# Design review: a nanobody against UPF0235 protein A4E68_00858

The starting design is a 124-residue nanobody with no reliably predicted position on its target, UPF0235 protein A4E68_00858 from Thermodesulfobacteriota. All structures and binding effects here come from computation, not measurement.

Target sequence: MPTLTVRETDRGVAFQIRVLPRSSRCELAGLHGDALKIRITAPPVEGRANEECIRFLSSLLNVKKSDVAIAAGQKSKNKRVTVAGLTPGDILRAIPENFHDGE

Starting design: QVQLQESGGGLVQAGGSLRLSCAASGRTSIINVMGWFRQAPGKEREFVATVAIRSNIMVYADFVKGRFTLSRDNAKNMVYLQMNSLKPEDTAVYYCGARPSKPGSRGASGFDYWGQGTQVTVSS

Folding the sequences together gives this model.
Amino acid sequence: MPTLTVRETDRGVAFQIRVLPRSSRCELAGLHGDALKIRITAPPVEGRANEECIRFLSSLLNVKKSDVAIAAGQKSKNKRVTVAGLTPGDILRAIPENFHDGE
Amino acid sequence: QVQLQESGGGLVQAGGSLRLSCAASGRTSIINVMGWFRQAPGKEREFVATVAIRSNIMVYADFVKGRFTLSRDNAKNMVYLQMNSLKPEDTAVYYCGARPSKPGSRGASGFDYWGQGTQVTVSS
């Protein structure tokens, strides 16, 4: 069963994302393994994909872009994200209860 | 309306492992979040790990640092806590908690249902 693991950190929270580039829309796409799957429109070029992920996550979580960082995996579809100033409960509230891992 | 029963506690040496289990019964359809808290003597009960039942999002406290893993059985009424690399400071009574199904209706302190607790003792 796919899951999303959210870890509390000193400054906020950390979790994994799996990026699906070159999609028609920027959107949540369920879970993949232990990661939040995200579609982005950008091609898989490091700077553009990461910028779009940060923009999407900051909007989804209602924080400043500067609060969102790609802590690892800048060149990978599998990225570790940190978000300053949030609790794990804020993540639970921001993500729909009924979305599913899948197509 | 919901009953929670913990099991799996015990005495282990530092570096050892234990697996805690929590069975929920009664009106379990109202449960939105289940998970584990712990309380050491003289300290406040502290968050360890929880799972949001419908979304399957699992949340861990900072001190866990990957040593504990929360999991669920196919029956959504069971949660487990696999505790590895145990340290003396993990010594506490571990409580299973459950939060009702109303999303966003509770603050950070807000679990309504609790088990009786299971003792975990880690010797040095």

Residues are numbered sequentially along each chain, not by an antibody scheme. Every edit is to the binder, and each variant is built on and compared with the incumbent, the best design so far.

## 1. A52F+R54H+S55N

With A52F+R54H+S55N in CDR2, predicted affinity falls relative to the starting design. The edits add an aromatic ring, remove a dependable positive charge and exchange a hydroxyl for an amide. Neither design docks convincingly, so contacts cannot explain the decline.

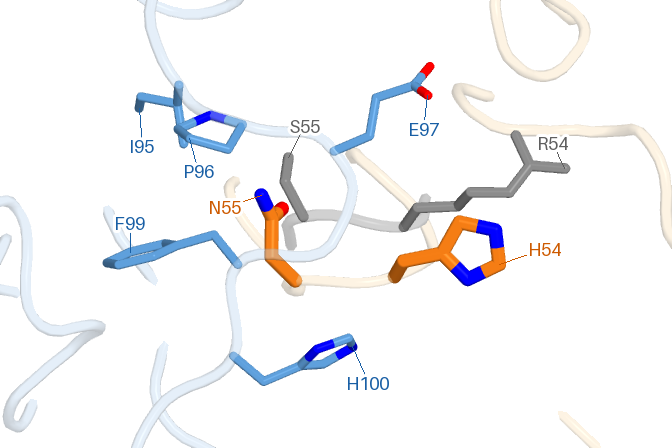
Binder edits S55N and R54H, with old side chains in gray, new ones in orange, and target I95, P96, E97, F99 and H100 in blue. In every panel, a dashed line is a polar contact in that particular model; the description keeps to bonds found in a majority of the models.

## 2. N56D

The N56D variant is predicted to associate less readily than the incumbent. This CDR2 edit adds a negative charge with little change in shape. The binder's placement remains uncertain, leaving the cause open, and the starting design stays.

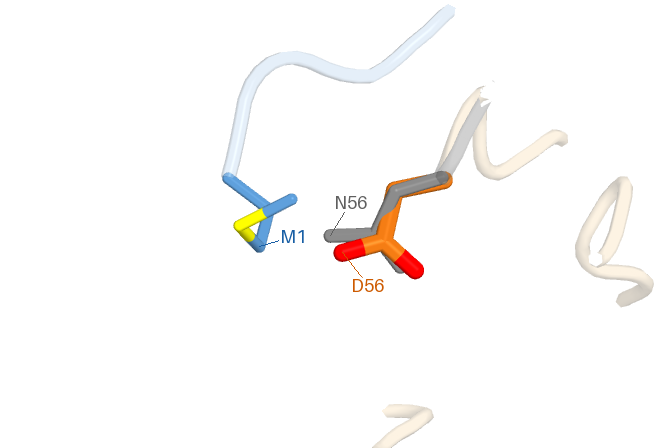
N56D beside target M1, with the old binder laid onto the new pose.

## 3. R106M

Taken on its own, R106M appears to favor binding strongly in the prediction. The binder now has a defined pose, with M106 in CDR3 resting against G89 and L92 of a target helix. Glycine leaves room on the helix surface and leucine makes it nonpolar, which probably suits a flexible, hydrophobic methionine better than a charged arginine. R106M is carried forward.

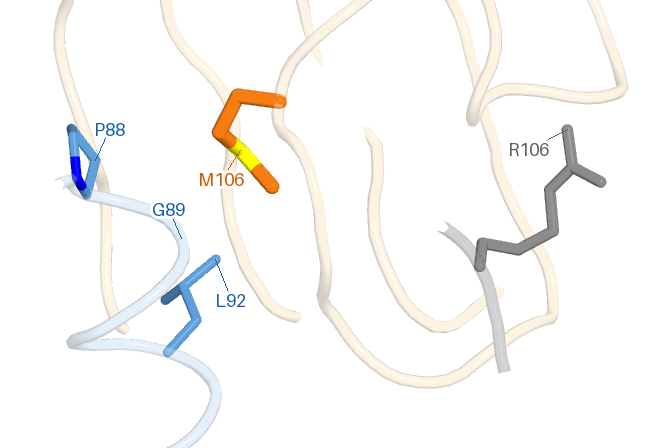
R106M with target P88, G89 and L92, the old binder laid onto the new pose.

## 4. G104P

With G104P, the binder is predicted to hold the target more tightly. In CDR3, G104 grazes target G89 and R93, while P104 only brushes R93, so added contact does not explain the gain. Proline restricts the backbone and may steady the loop that presents binder M106. G104P joins the incumbent.

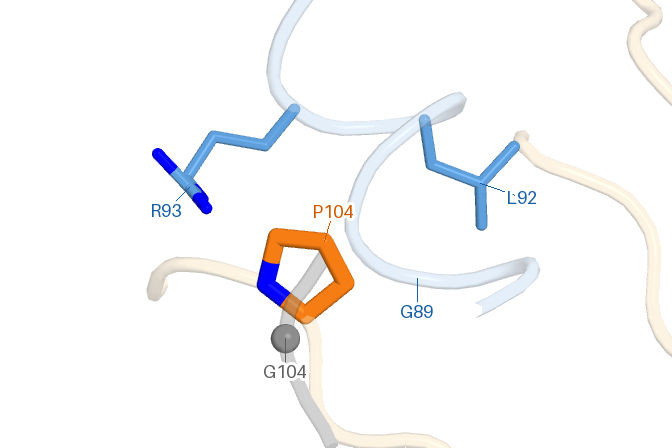
G104P with target G89, L92 and R93.

## 5. V33F

V33F is likely a wash for predicted binding. In CDR1, V33 makes no lasting contact, whereas the larger F33 reaches target L92. However, binder N32 loses its hydrogen bond to target E97, and the two effects may cancel. The edit is not kept.

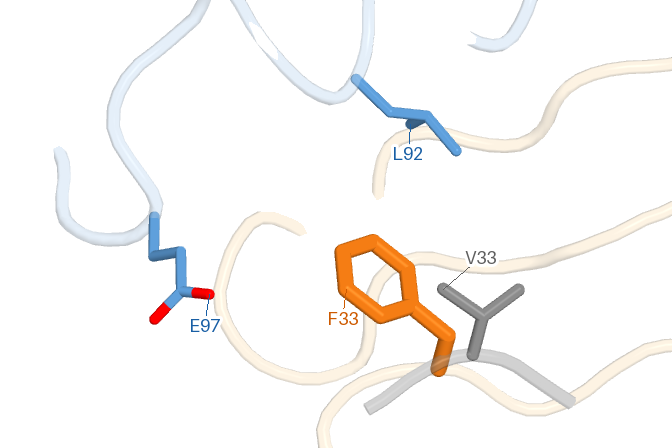
V33F with target L92 and E97.

## 6. R54S

The prediction for R54S is a large setback. In the incumbent, R54 of CDR2 lies against target E97 and forms a salt bridge with it. Serine has neither the reach nor the charge to do this, and the variant has no dependable pose. The charge pair probably helps anchor this incumbent, which keeps R54.

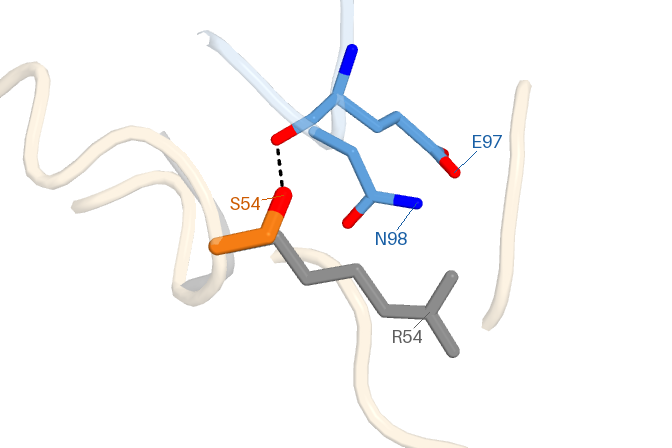
R54S with target E97 and N98.

## 7. R54S+S55M+K102R

With R54S+S55M+K102R, computed affinity drops far below the incumbent's. S54 only skims target E97, without the salt bridge. M55 settles against target I95, where S55 lightly touched L31 and P96, and binder N56 gains a hydrogen bond to target T3. Position 102 in CDR3 makes no steady contact with either side chain. Since R54S is very costly alone, it could account for the loss despite the new contacts. None of the edits is kept.

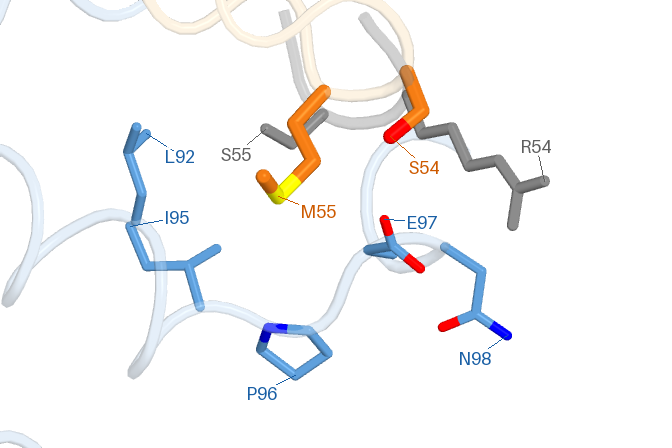
S55M and R54S with target L92, I95, P96, E97 and N98.

## 8. S55M+V59T+K102R

The S55M+V59T+K102R variant is expected to associate far less readily than the incumbent. It has no reliable placement, even with R54 intact. In the incumbent, V59 of CDR2 sits against a hydrophobic patch formed by target V6, P88 and L92. Threonine is similar in size but would bring a hydroxyl into that patch. This is a plausible cause, although V59T is not tested alone. The incumbent stands.

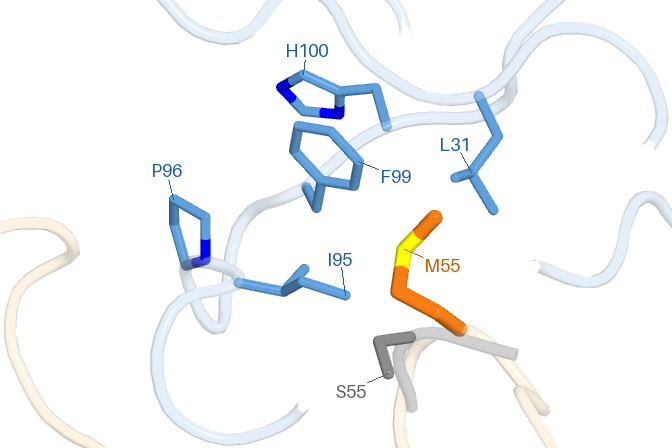
S55M with target L31, I95, P96, F99 and H100.

## 9. S105T

By itself, S105T appears neutral for modelled binding. S105 in CDR3 has no persistent partner, and T105 only just reaches target R93. The added methyl group seems too peripheral to matter, and serine stays.

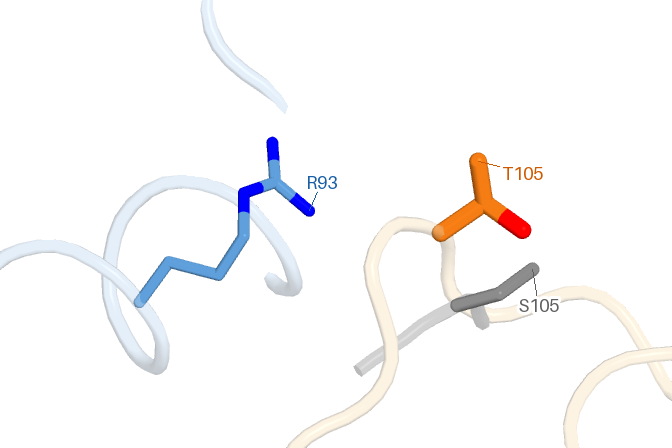
S105T with target R93.

## 10. N56Y+M58L+P104Y

With N56Y+M58L+P104Y, the binder is predicted to hold the target much more loosely. The incumbent's CDR2 pairs with a target strand through backbone hydrogen bonds, from N56 to target L4 and from M58 to target L4 and V6. Both residues contact target T3, and N56 also meets M1 and hydrogen-bonds to the backbone of P2.

The variant loses a clear pose and is dropped. Tyrosine may crowd the end of the strand pairing, and replacing P104 near target R93 may loosen CDR3, but the edits' effects cannot be separated.

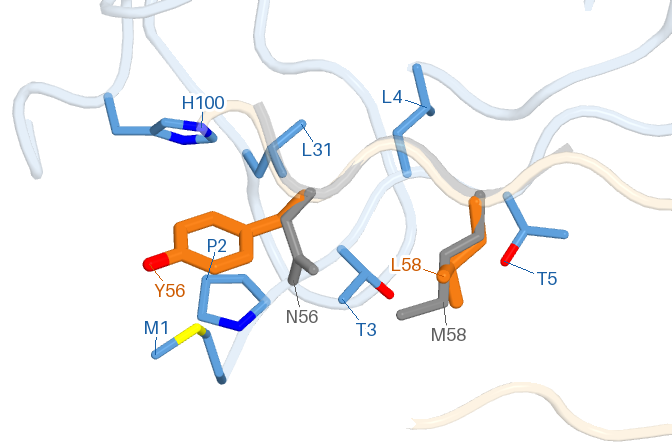
N56Y and M58L with target M1 through T5, L31 and H100.

## 11. N56Q+V59I+P104V

N56Q+V59I+P104V is likely a major setback for predicted binding. No trustworthy pose remains. The extra carbon in Q56 could misplace the amide that bonds to target P2, while I59 changes the shape offered to target V6, P88 and L92. V104 gives up proline's constraint. Any of these could contribute, and none is retained.

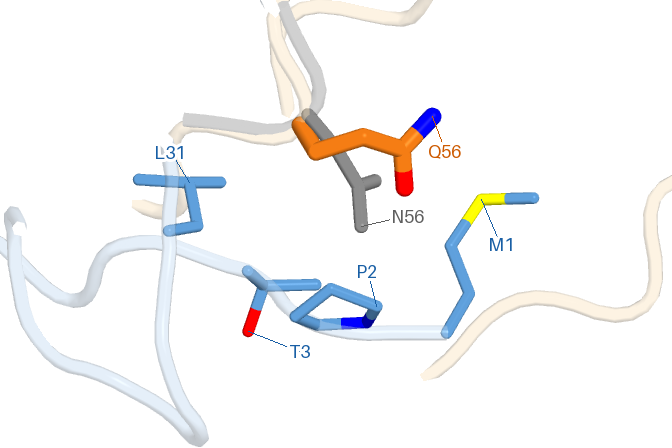
N56Q with target M1, P2, T3 and L31.

## 12. N56L

For N56L, the computed result is a large setback. Leucine preserves the contacts with target M1 and T3 and the backbone pairing with L4, but the hydrogen bond to the P2 backbone disappears. So does the salt bridge from binder R54 to target E97. Similar bulk appears insufficient here: the asparagine amide probably helps position this part of CDR2. N56 stays.

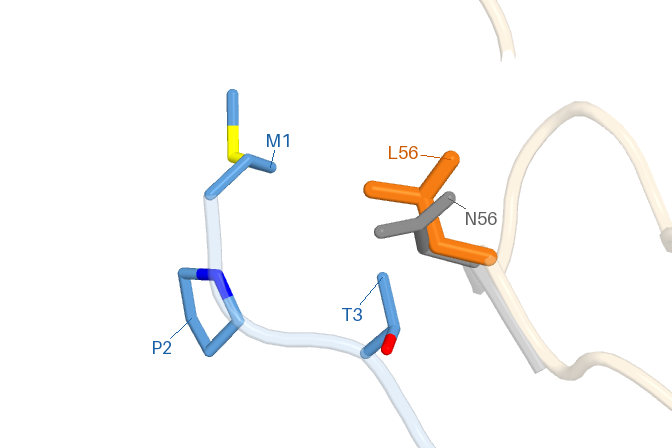
N56L with target M1, P2 and T3.

## 13. N56D+I57F+M58T

With N56D+I57F+M58T, predicted affinity falls steeply relative to the incumbent. The edits alter the strand-pairing segment, and the variant cannot be placed with confidence. Aspartate lacks the side-chain hydrogen-bond donor of N56, and N56D was already unfavorable in the starting design. Phenylalanine may overfill the space I57 occupies against target L4, L92 and I95, while T58 offers less surface to target T3. The individual costs are unresolved, and the incumbent stands.

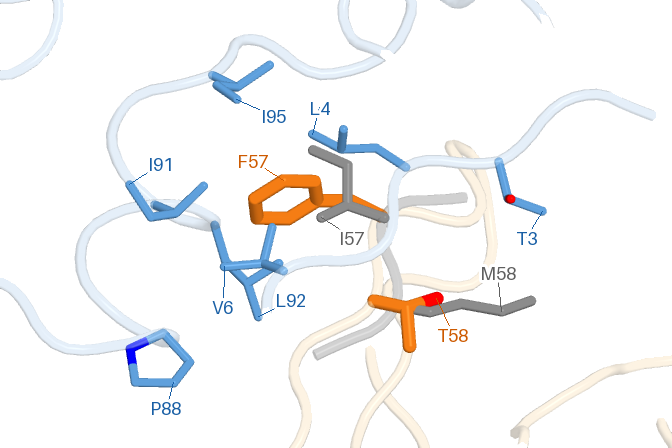
I57F and M58T with target T3, L4, V6, L92 and I95, the variant laid onto the earlier design's pose.

## 14. S55M+V59Y+R99G

The S55M+V59Y+R99G variant is predicted to associate more readily than the incumbent. M55 trades serine's glancing contacts with target L31 and P96 for packing against E97, F99 and H100. Y59 keeps valine's partners, target V6, P88 and L92, and extends to I91. Position 99 in the binder's CDR3 has no steady contact before or after.

Elsewhere, binder N56 gains a hydrogen bond to target T3. Binder N32 loses its hydrogen bond to target E97, R54 its packing against that residue, and I57 its contact with target L92. Fuller packing at 55 and 59 may outweigh these losses, though an indirect effect of R99G is possible. S55M also appears in two much poorer variants, so it does not guarantee a gain. All three edits are carried forward.

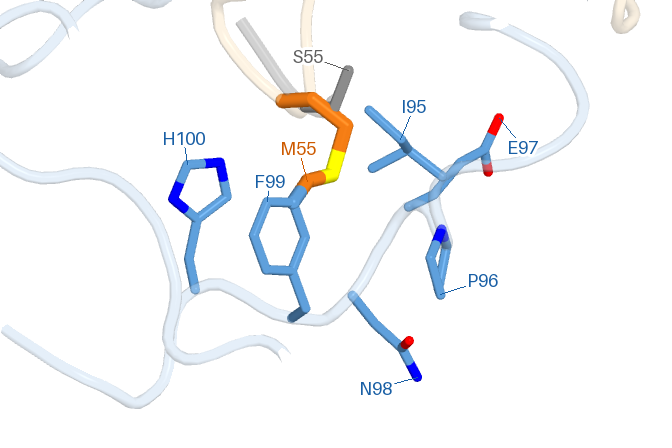
S55M with target I95 through H100.

## 15. M106I

Taken alone, M106I appears to leave predicted binding about the same. Isoleucine covers target P88, G89 and L92 just as methionine does, and binder P104 gains contact with target L92 and R93 without a clear benefit. The site seems to accept either hydrophobic shape. The incumbent keeps M106.

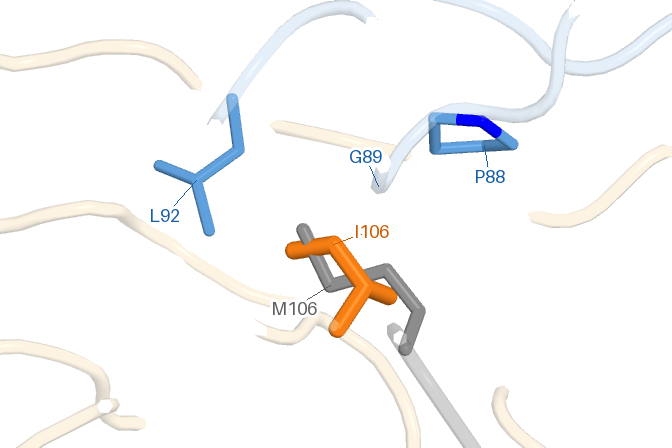
M106I with target P88, G89 and L92.

## 16. A52W+M55V+Y59E

With A52W+M55V+Y59E, modelled binding is far looser than the incumbent's. The variant has no settled pose and is discarded. E59 would put a charge where tyrosine meets the nonpolar target residues V6, P88, I91 and L92. V55 may fall short of target E97, F99 and H100, and tryptophan may not fit where A52 grazes target L92. These explanations remain untested individually.

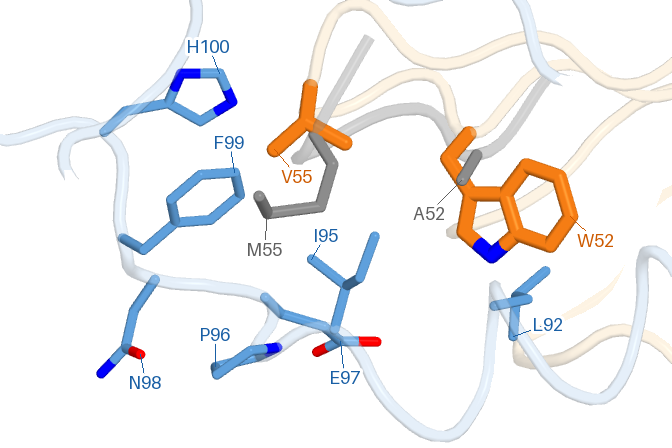
M55V and A52W with target L92 and I95 through H100, the variant laid onto the earlier design's pose.

## The resulting design and what the target wants

The best design is variant 14, which carries S55M+V59Y+R99G+G104P+R106M relative to the start. It is predicted to bind far better than the starting design, with a confidently modelled interface.

Final sequence: QVQLQESGGGLVQAGGSLRLSCAASGRTSIINVMGWFRQAPGKEREFVATVAIRMNIMYYADFVKGRFTLSRDNAKNMVYLQMNSLKPEDTAVYYCGAGPSKPPSMGASGFDYWGQGTQVTVSS

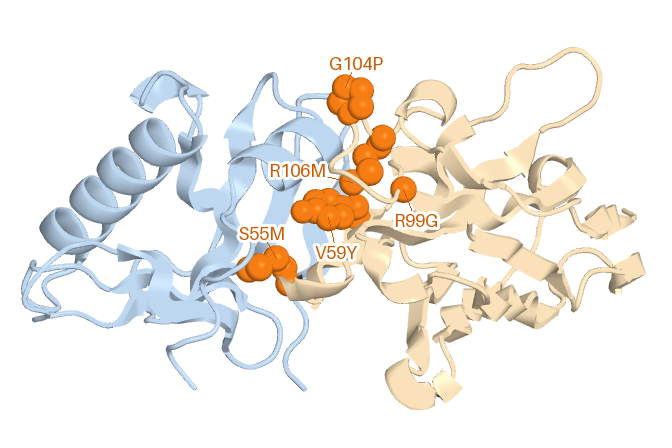
The whole final complex, with the target in pale blue, the binder in pale orange and side chains that differ from the start as orange spheres.

The predictions favor a binder that pairs with the target strand from L4 to E8, using backbone hydrogen bonds from N56, M58 and framework Y60, with framework D62 also bonding to target E8. Asparagine is preferred at 56, where it bonds to target P2 and T3. Every variant replacing it fares worse.

Beside that strand, they favor hydrophobic cover for the target helix and its neighbors. Binder I57 meets target L4 and I95, Y59 spans strand and helix, framework F47 meets P88, and P103 meets L92. Position 106 suits methionine or isoleucine, and 104 suits proline, whose backbone bonds to target R93 in the final complex. At the target's E97 to H100 loop, contact comes from binder K102 and the long, nonpolar M55, although M55 and Y59 are supported only in combination with R99G.

The predictions argue against arginine at 106 and, less directly, polar or charged replacements such as threonine and glutamate at 59 or large aromatics at 52 and 57. Shortening R54 is also risky: it is not among the final design's steady contacts, but serine there sharply weakens predicted binding in an earlier incumbent.